The nanobody covers a face of an endonuclease where a helix, bearing a tryptophan and several small hydrophobic side chains, lies beside a lysine-bearing strand and loop. CDR3 runs along the strand, while CDR2 and the framework lean on the helix. The structures and binding outcomes here all come from computation, and none is measured.

Target: MPWMQFKPSPVPYVIQHKYKPDFKVSTLQPCGSTKNLLVEVKGYFQEASEASKYIWVREALPPDTELVFIFERPNTACHWLSKRKDGTKQSMAEWAERNGFRWFTLETFKESFPNE

Starting nanobody: QVQLQESGGGLVQAGGSLRLSCAAAGRTFSINAVGWFRQAPGKEREFVGTMRWRTLSTYYADSVKGRFIISRDNAKNTVYLQMNSLKPEDTAVYYCAAATYHEESGEFDMYWGQGTQVTVSS

In silico complex, binder last:
């Protein structure tokens, strides 16, 4: 059948993964709407692909929901990143700020969300 | 469930252009965002760019910003990655991905295609 070149894909290939943040905080706003925080507790990211996952997760969130981090050691270097000109590596806290994420320590999170 | 199938990969000279396609099927109404990722040999899969499903707003990795453009054809449920000014370091398997966020549980379902090879020769 040289004039009929159809290569059907009878079973589309899909890998499905689930991801669930460590916990969720919901607050009732004065206007009556709900704001949601998805919270991820991290010491560090194991690899660049984990950091990429969190960027994608944020972009999938609706406007009333935000992903935030609790860093156990916010000054830990992001080991997968190249050194900057001053010889240091970007810290976990600096990575979060550069990529538009709010971050906390456990202590500052408790101060900001005392009922959680 | 969401099924994804990439196409359009191939060999291209440095400085050239290539457009990848990702056909989405199944429960496409549930998609919150789509994304493109890539993996070069011996490297970790890295983020290329995302597009929010409803608003069409995009976010790109610094390495491709200004060169790559994500778009969508609503009539066909097809997402595109237009790759311009290609460099040898863009050589990778490119994956289309989709995310569904479940507000009640706070969980994500993430769907991945099989990937399509892009090779940029110098």
């Amino acid at each position: 059948m040289p004039w009929m070149q159809f290569k059907p894909s009878p079973v589309p290939y899909v890998i499905q993964h689930k991801y669930k943040p460590d916990f969720k905080v919901s607050t009732l706003q004065p206007c009556g709407s709900t704001k949601n925080l998805l919270v991820e507790v991290k010491g560090y990211f194991q690899e660049a692909s984990e950091a990429s996952k969190y960027i994608w997760v944020r972009e999938a969130l609706p406007p009333d929901t935000e992903l935030v981090f609790i860093f156990e050691r916010p000054n830990t270097a992001c080991h997968w990143l190249s050194k900057r000109k001053d010889g240091t590596k970007q810290s976990m806290a600096e990575w979060a700020e550069r990529n538009g994420f709010r971050w906390f320590t456990l202590e500052t999170f408790k101060e900001s969300f005392p009922n959680e | 469930q969401v099924q994804l199938q990439e196409s359009g990969g191939g060999l291209v000279q440095a400085g050239g252009s290539l457009r990848l396609s990702c056909a989405a099927a199944g429960r496409t109404f549930s998609i919150n965002a789509v994304g493109w990722f890539r993996q070069a040999p011996g490297k970790e899969r890295e983020f290329v760019g995302t597009m929010r499903w409803r608003t069409l707003s995009t976010y790109y990795a610094d390495s491709v910003k200004g060169r790559f453009i994500i778009s969508r054809d609503n009539a066909k449920n097809t997402v595109y990655l237009q790759m311009n000014s290609l460099k040898p370091e863009d050589t990778a398997v490119y994956y289309c991905a989709a995310a569904t966020y479940h507000e009640e549980s706070g969980e994500f379902d993430m769907y991945w295609g099989q990937g399509t090879q892009v090779t940029v020769s110098s």

Numbering runs sequentially along each chain, with no antibody scheme. Every replacement is made in the incumbent, the best binder so far.

## Trial 1: F29D+H102Y

Neither F29 in CDR1 nor H102 in CDR3 touches the target steadily. Predicted engagement by the double variant is essentially unchanged, so the starting design stays. The new side chains also lack steady contacts, which probably explains the indifference.

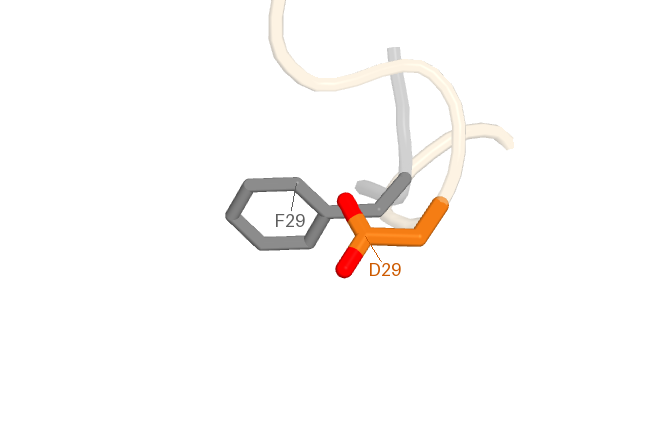
F29D, with no target residue near enough to draw; close-ups show old side chains in gray, new ones in orange and target residues in blue. The close-ups each come from a single predicted structure, whose polar contacts are dashed; the discussion ignores those that don't recur across predictions.

## Trial 2: F108I

F108 in CDR3 lies against target Y19, P21, L38, V57, A60 and L61, and forms a backbone hydrogen bond with Y19. The variant shows about the same predicted binding and is not kept. Isoleucine retains that bond and the packing on Y19, V57 and A60, which may be the essential part.

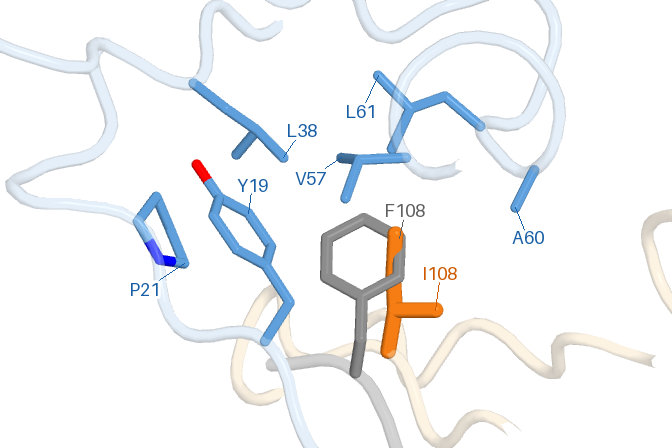
F108I with target Y19, P21, L38, V57, A60 and L61.

## Trial 3: Y101R

Y101 in CDR3 rests on target L38, L61 and P62. Relative to the incumbent, Y101R makes a far poorer predicted binder. No reliable pose emerges, plausibly because a charged group suits this hydrophobic patch badly.

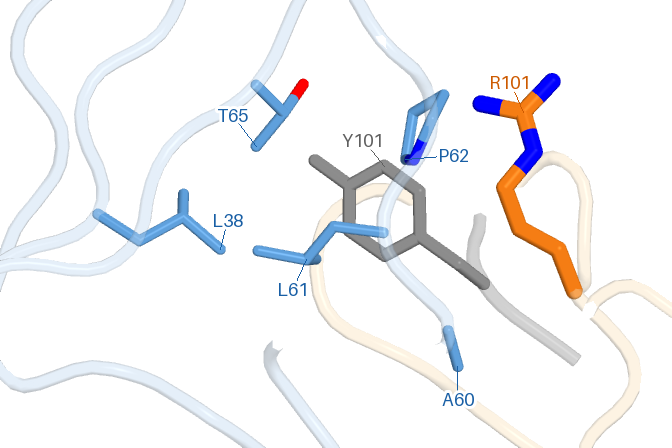
Y101R with target L38, A60, L61, P62 and T65.

## Trial 4: H102Y+G106D

H102 has no steady partner, and G106, also in CDR3, only grazes target Y19, K20, P21 and L38. Predicted engagement strengthens, and this variant becomes the incumbent. D106 packs against target K24 and L38 and forms a salt bridge with K24, while Y102 makes no steady contact. The bridge is the likely explanation, though this trial alone cannot separate the replacements.

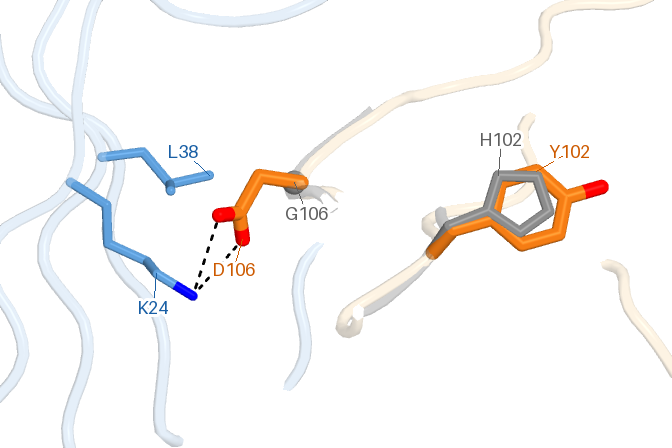
H102Y+G106D with target K24 and L38.

## Trial 5: A33K

A33 in CDR1 sits against target E59 and A60. The A33K variant shows much poorer predicted binding and yields no dependable pose. A nearby glutamate might seem to invite lysine, but there is probably too little room against the helix.

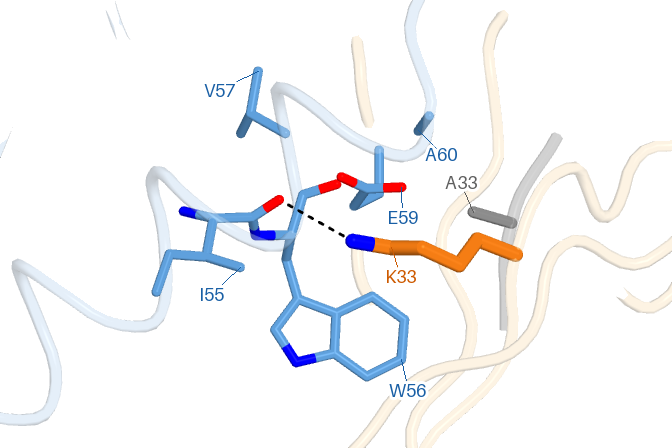
A33K with target I55, W56, V57, E59 and A60.

## Trial 6: F29D

F29, still without a steady contact, is now replaced alone. The result is predicted to bind about as well as the incumbent, which stays. Aspartate finds no partner either, consistent with a position outside the interface.

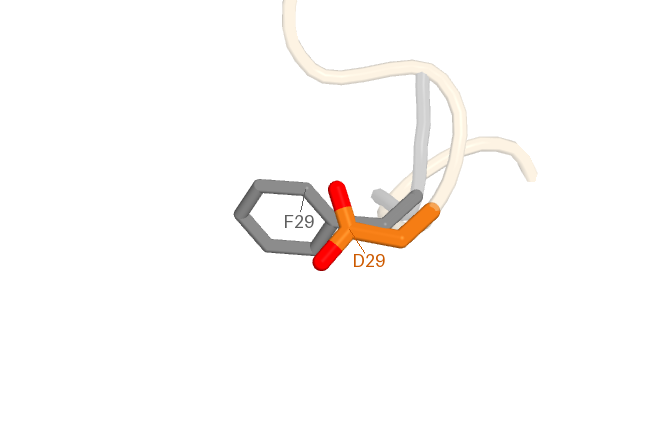
F29D, with no target residue close enough to show.

## Trial 7: T50V

T50 in CDR2 packs against target W56 and E59. Modelled engagement intensifies, and T50V is carried forward. Valine touches the same residues, and binder F47 now reaches W56 too. Exchanging a hydroxyl for a methyl preserves the shape and probably avoids burying a polar group beside the tryptophan.

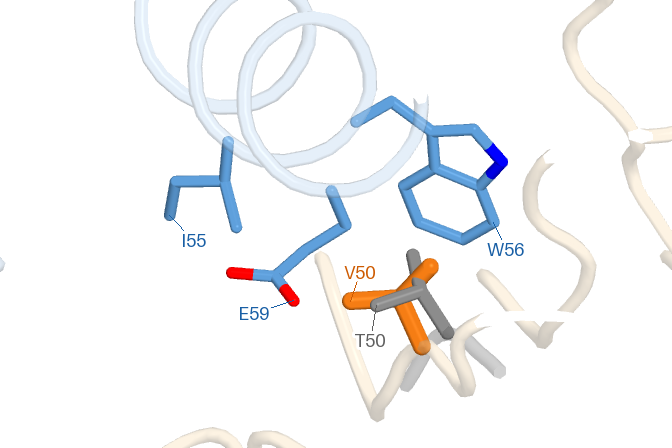
T50V with target I55, W56 and E59.

## Trial 8: Y59D

Binder Y59 in CDR2 lies on target I55 and hydrogen-bonds to target N99. The variant shows poorer predicted binding and is dropped. Aspartate loses both contacts and sits near the target's E59, so lost packing and charge repulsion may both contribute.

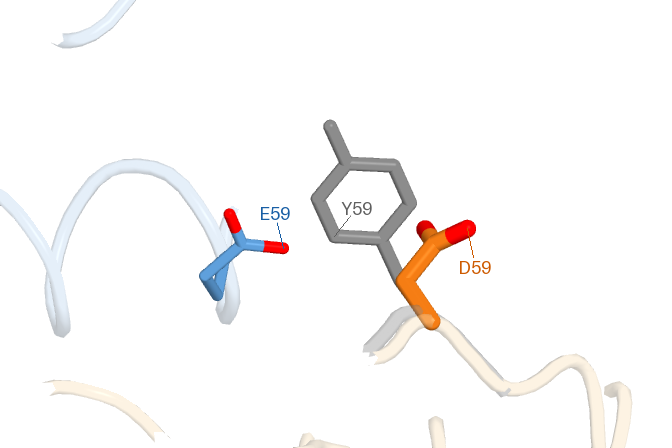
Y59D near target E59, with the old binder superimposed on the new pose.

## Trial 9: S105W+F108L

S105 in CDR3 makes a backbone hydrogen bond to target K20, and F108 occupies the hydrophobic patch between target Y19 and L61. Together the replacements give a poorer predicted binder than the incumbent. W105 keeps the bond without adding packing, and L108 keeps its backbone bond but packs only against Y19 and V57. Since isoleucine shed contacts here without a clear penalty, leucine cannot simply be blamed, and the tryptophan may matter too.

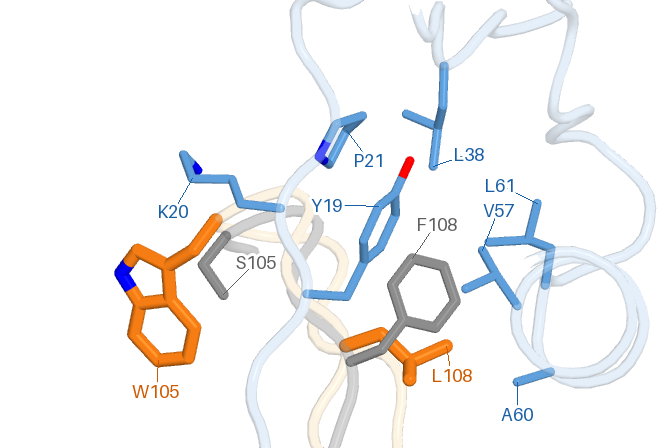
S105W+F108L with target Y19, K20, P21, L38, V57, A60 and L61.

## Trial 10: A99I

A99 in CDR3 touches only target W56. Predicted engagement increases, making A99I part of the incumbent. Isoleucine reaches target V57 and A60 as well as W56, apparently filling hydrophobic space that alanine leaves empty.

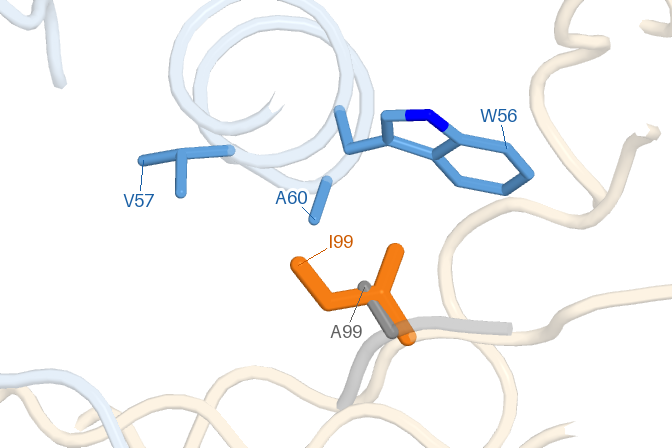
A99I with target W56, V57 and A60.

## Trial 11: M110Y

M110 in CDR3 packs against target W56 and pairs its backbone with that of target H17. The variant shows weaker predicted binding and is set aside. Tyrosine keeps both interactions and adds packing on H17, while binder F37 gains contact with W56 and F47 loses it. The rigid ring may disturb the fit, but the contacts offer no clear explanation.

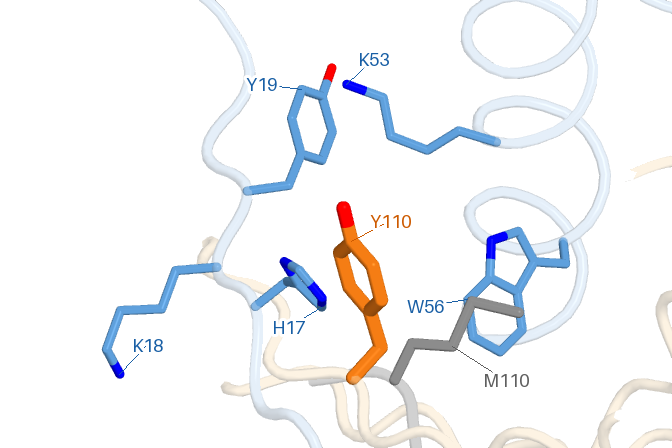
M110Y with target H17, K18, Y19, K53 and W56.

## Trial 12: D106G

This reverts D106, which touches target L38 and forms the salt bridge with K24, while leaving Y102 in place. The result is a poorer predicted binder than the incumbent, so aspartate stays. Glycine loses those contacts, and the bond from binder S105 to target K20 disappears too. This isolates a contribution from D106 and supports crediting it in trial 4.

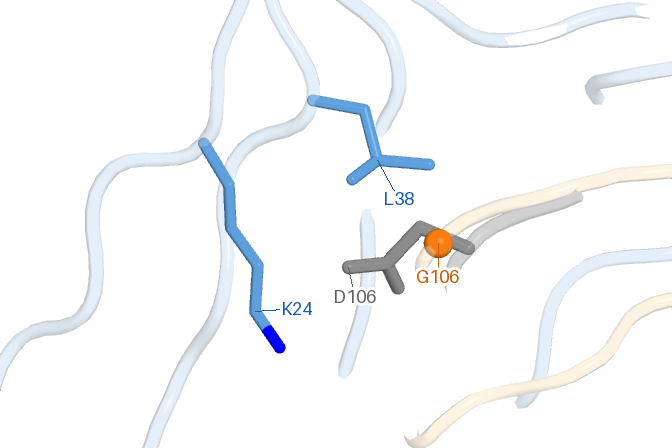
D106G with target K24 and L38.

## Trial 13: D109E

D109 in CDR3 forms a salt bridge with target K18. Predicted engagement holds roughly steady, and the incumbent remains. Glutamate packs against K18 without the bridge, suggesting that this particular pairing is dispensable or that packing compensates.

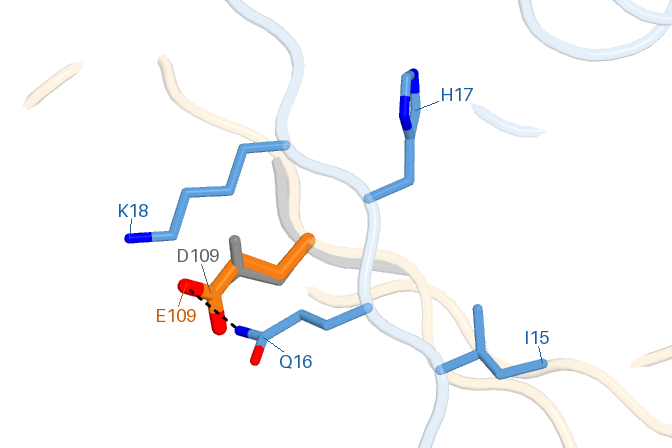
D109E with target I15, Q16, H17 and K18.

## Trial 14: N32R+Y59E

N32 in CDR1 touches target A60, while binder Y59 contacts target I55 and N99. The variant shows far poorer predicted binding. R32 still meets A60, but the new glutamate loses the tyrosine's contacts and approaches the target's E59. That echoes Y59D and implicates the acid, although arginine may add to the damage.

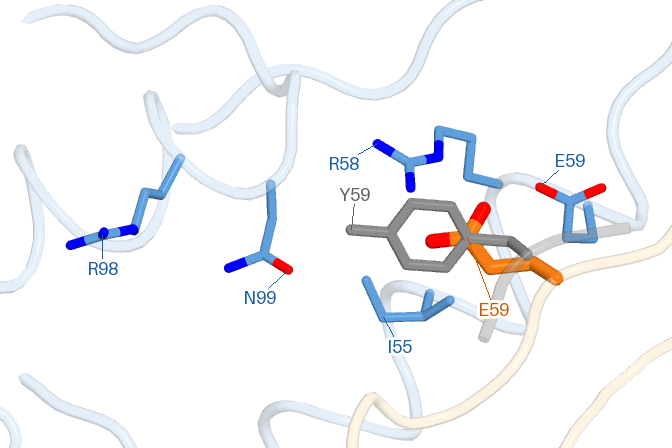
Y59E with target I55, R58, E59, R98 and N99.

## Trial 15: M110L

The methionine again starts against target W56, with its backbone bonded to target H17. Leucine gives a predicted equivalent of the incumbent and is not adopted. It keeps both interactions and adds packing on H17, just as tyrosine does. The difference between them may therefore be shape, with aliphatic chains fitting more easily than a ring.

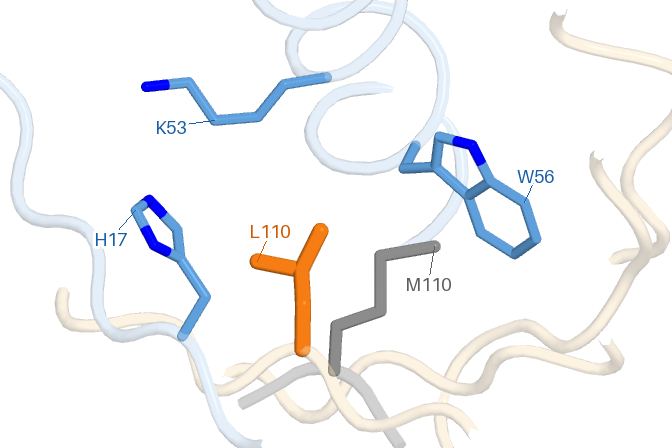
M110L with target H17, K53 and W56.

## Trial 16: I99L+E107R

I99 contacts target W56, V57 and A60, and E107 in CDR3 lies against target K20. Predicted engagement falls sharply, and both replacements are discarded. Leucine keeps the same partners, whereas arginine leaves K20 and only brushes target K18 and Y19. A positive charge among lysines is the likelier culprit, but altered branching at position 99 cannot be excluded.

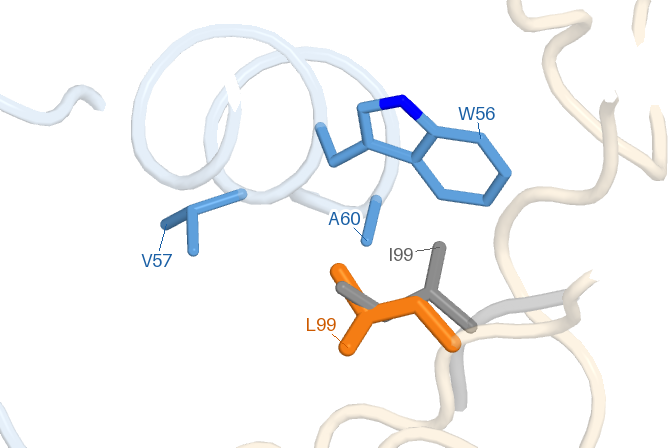
I99L with target W56, V57 and A60.

## Trial 17: V50I

V50 packs against target W56 and E59. The variant shows essentially unchanged predicted binding, so valine stays. Isoleucine meets the same residues, and its extra carbon seems to be accommodated without benefit.

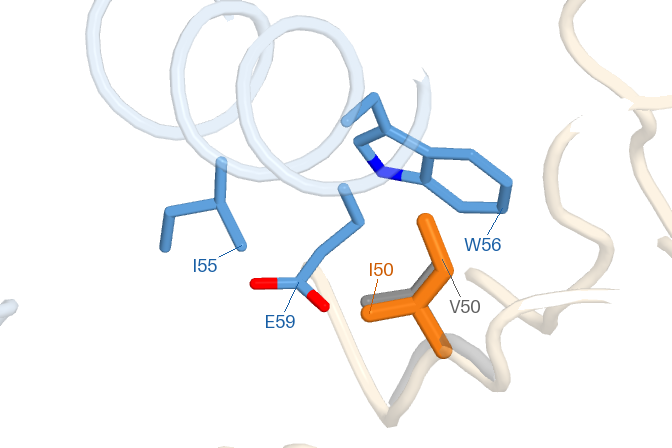
V50I with target I55, W56 and E59.

## The best design

The best design carries T50V+A99I+H102Y+G106D. It is predicted to bind far better than the starting nanobody, with a confidently modelled interface.

Final nanobody: QVQLQESGGGLVQAGGSLRLSCAAAGRTFSINAVGWFRQAPGKEREFVGVMRWRTLSTYYADSVKGRFIISRDNAKNTVYLQMNSLKPEDTAVYYCAAITYYEESDEFDMYWGQGTQVTVSS

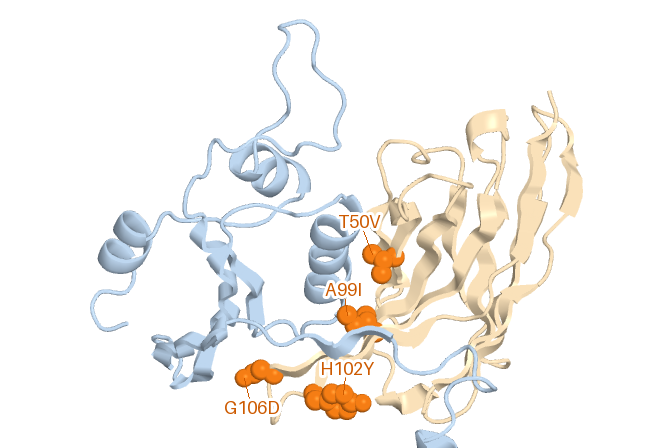
The final complex, with the target in pale blue, the binder in pale orange and side chains that differ from the start as orange spheres.

## What this target wants

The predictions favor close hydrophobic packing around target W56, V57 and A60: valine or isoleucine at binder position 50, isoleucine at 99, and methionine or leucine rather than tyrosine at 110. They support keeping binder Y101 on target L38, L61 and P62, and binder Y59 on target I55 and N99. Phenylalanine at binder 108 covers a broad hydrophobic patch, although isoleucine is tolerated in the starting design.

Along the target's lysines, the models favor acidic CDR3 side chains, most clearly D106 opposite target K24. Binder position 109 accepts either acid, and the backbone at 108 and 110 pairs with target Y19 and H17. Binder positions 29 and 102 show no clear preference among the residues tried.

The predictions argue against lysine at binder 33, arginine at 101 and an acid at 59, where it faces the target's own glutamate. Arginine at 107 is also suspect, though it is tried only alongside another replacement.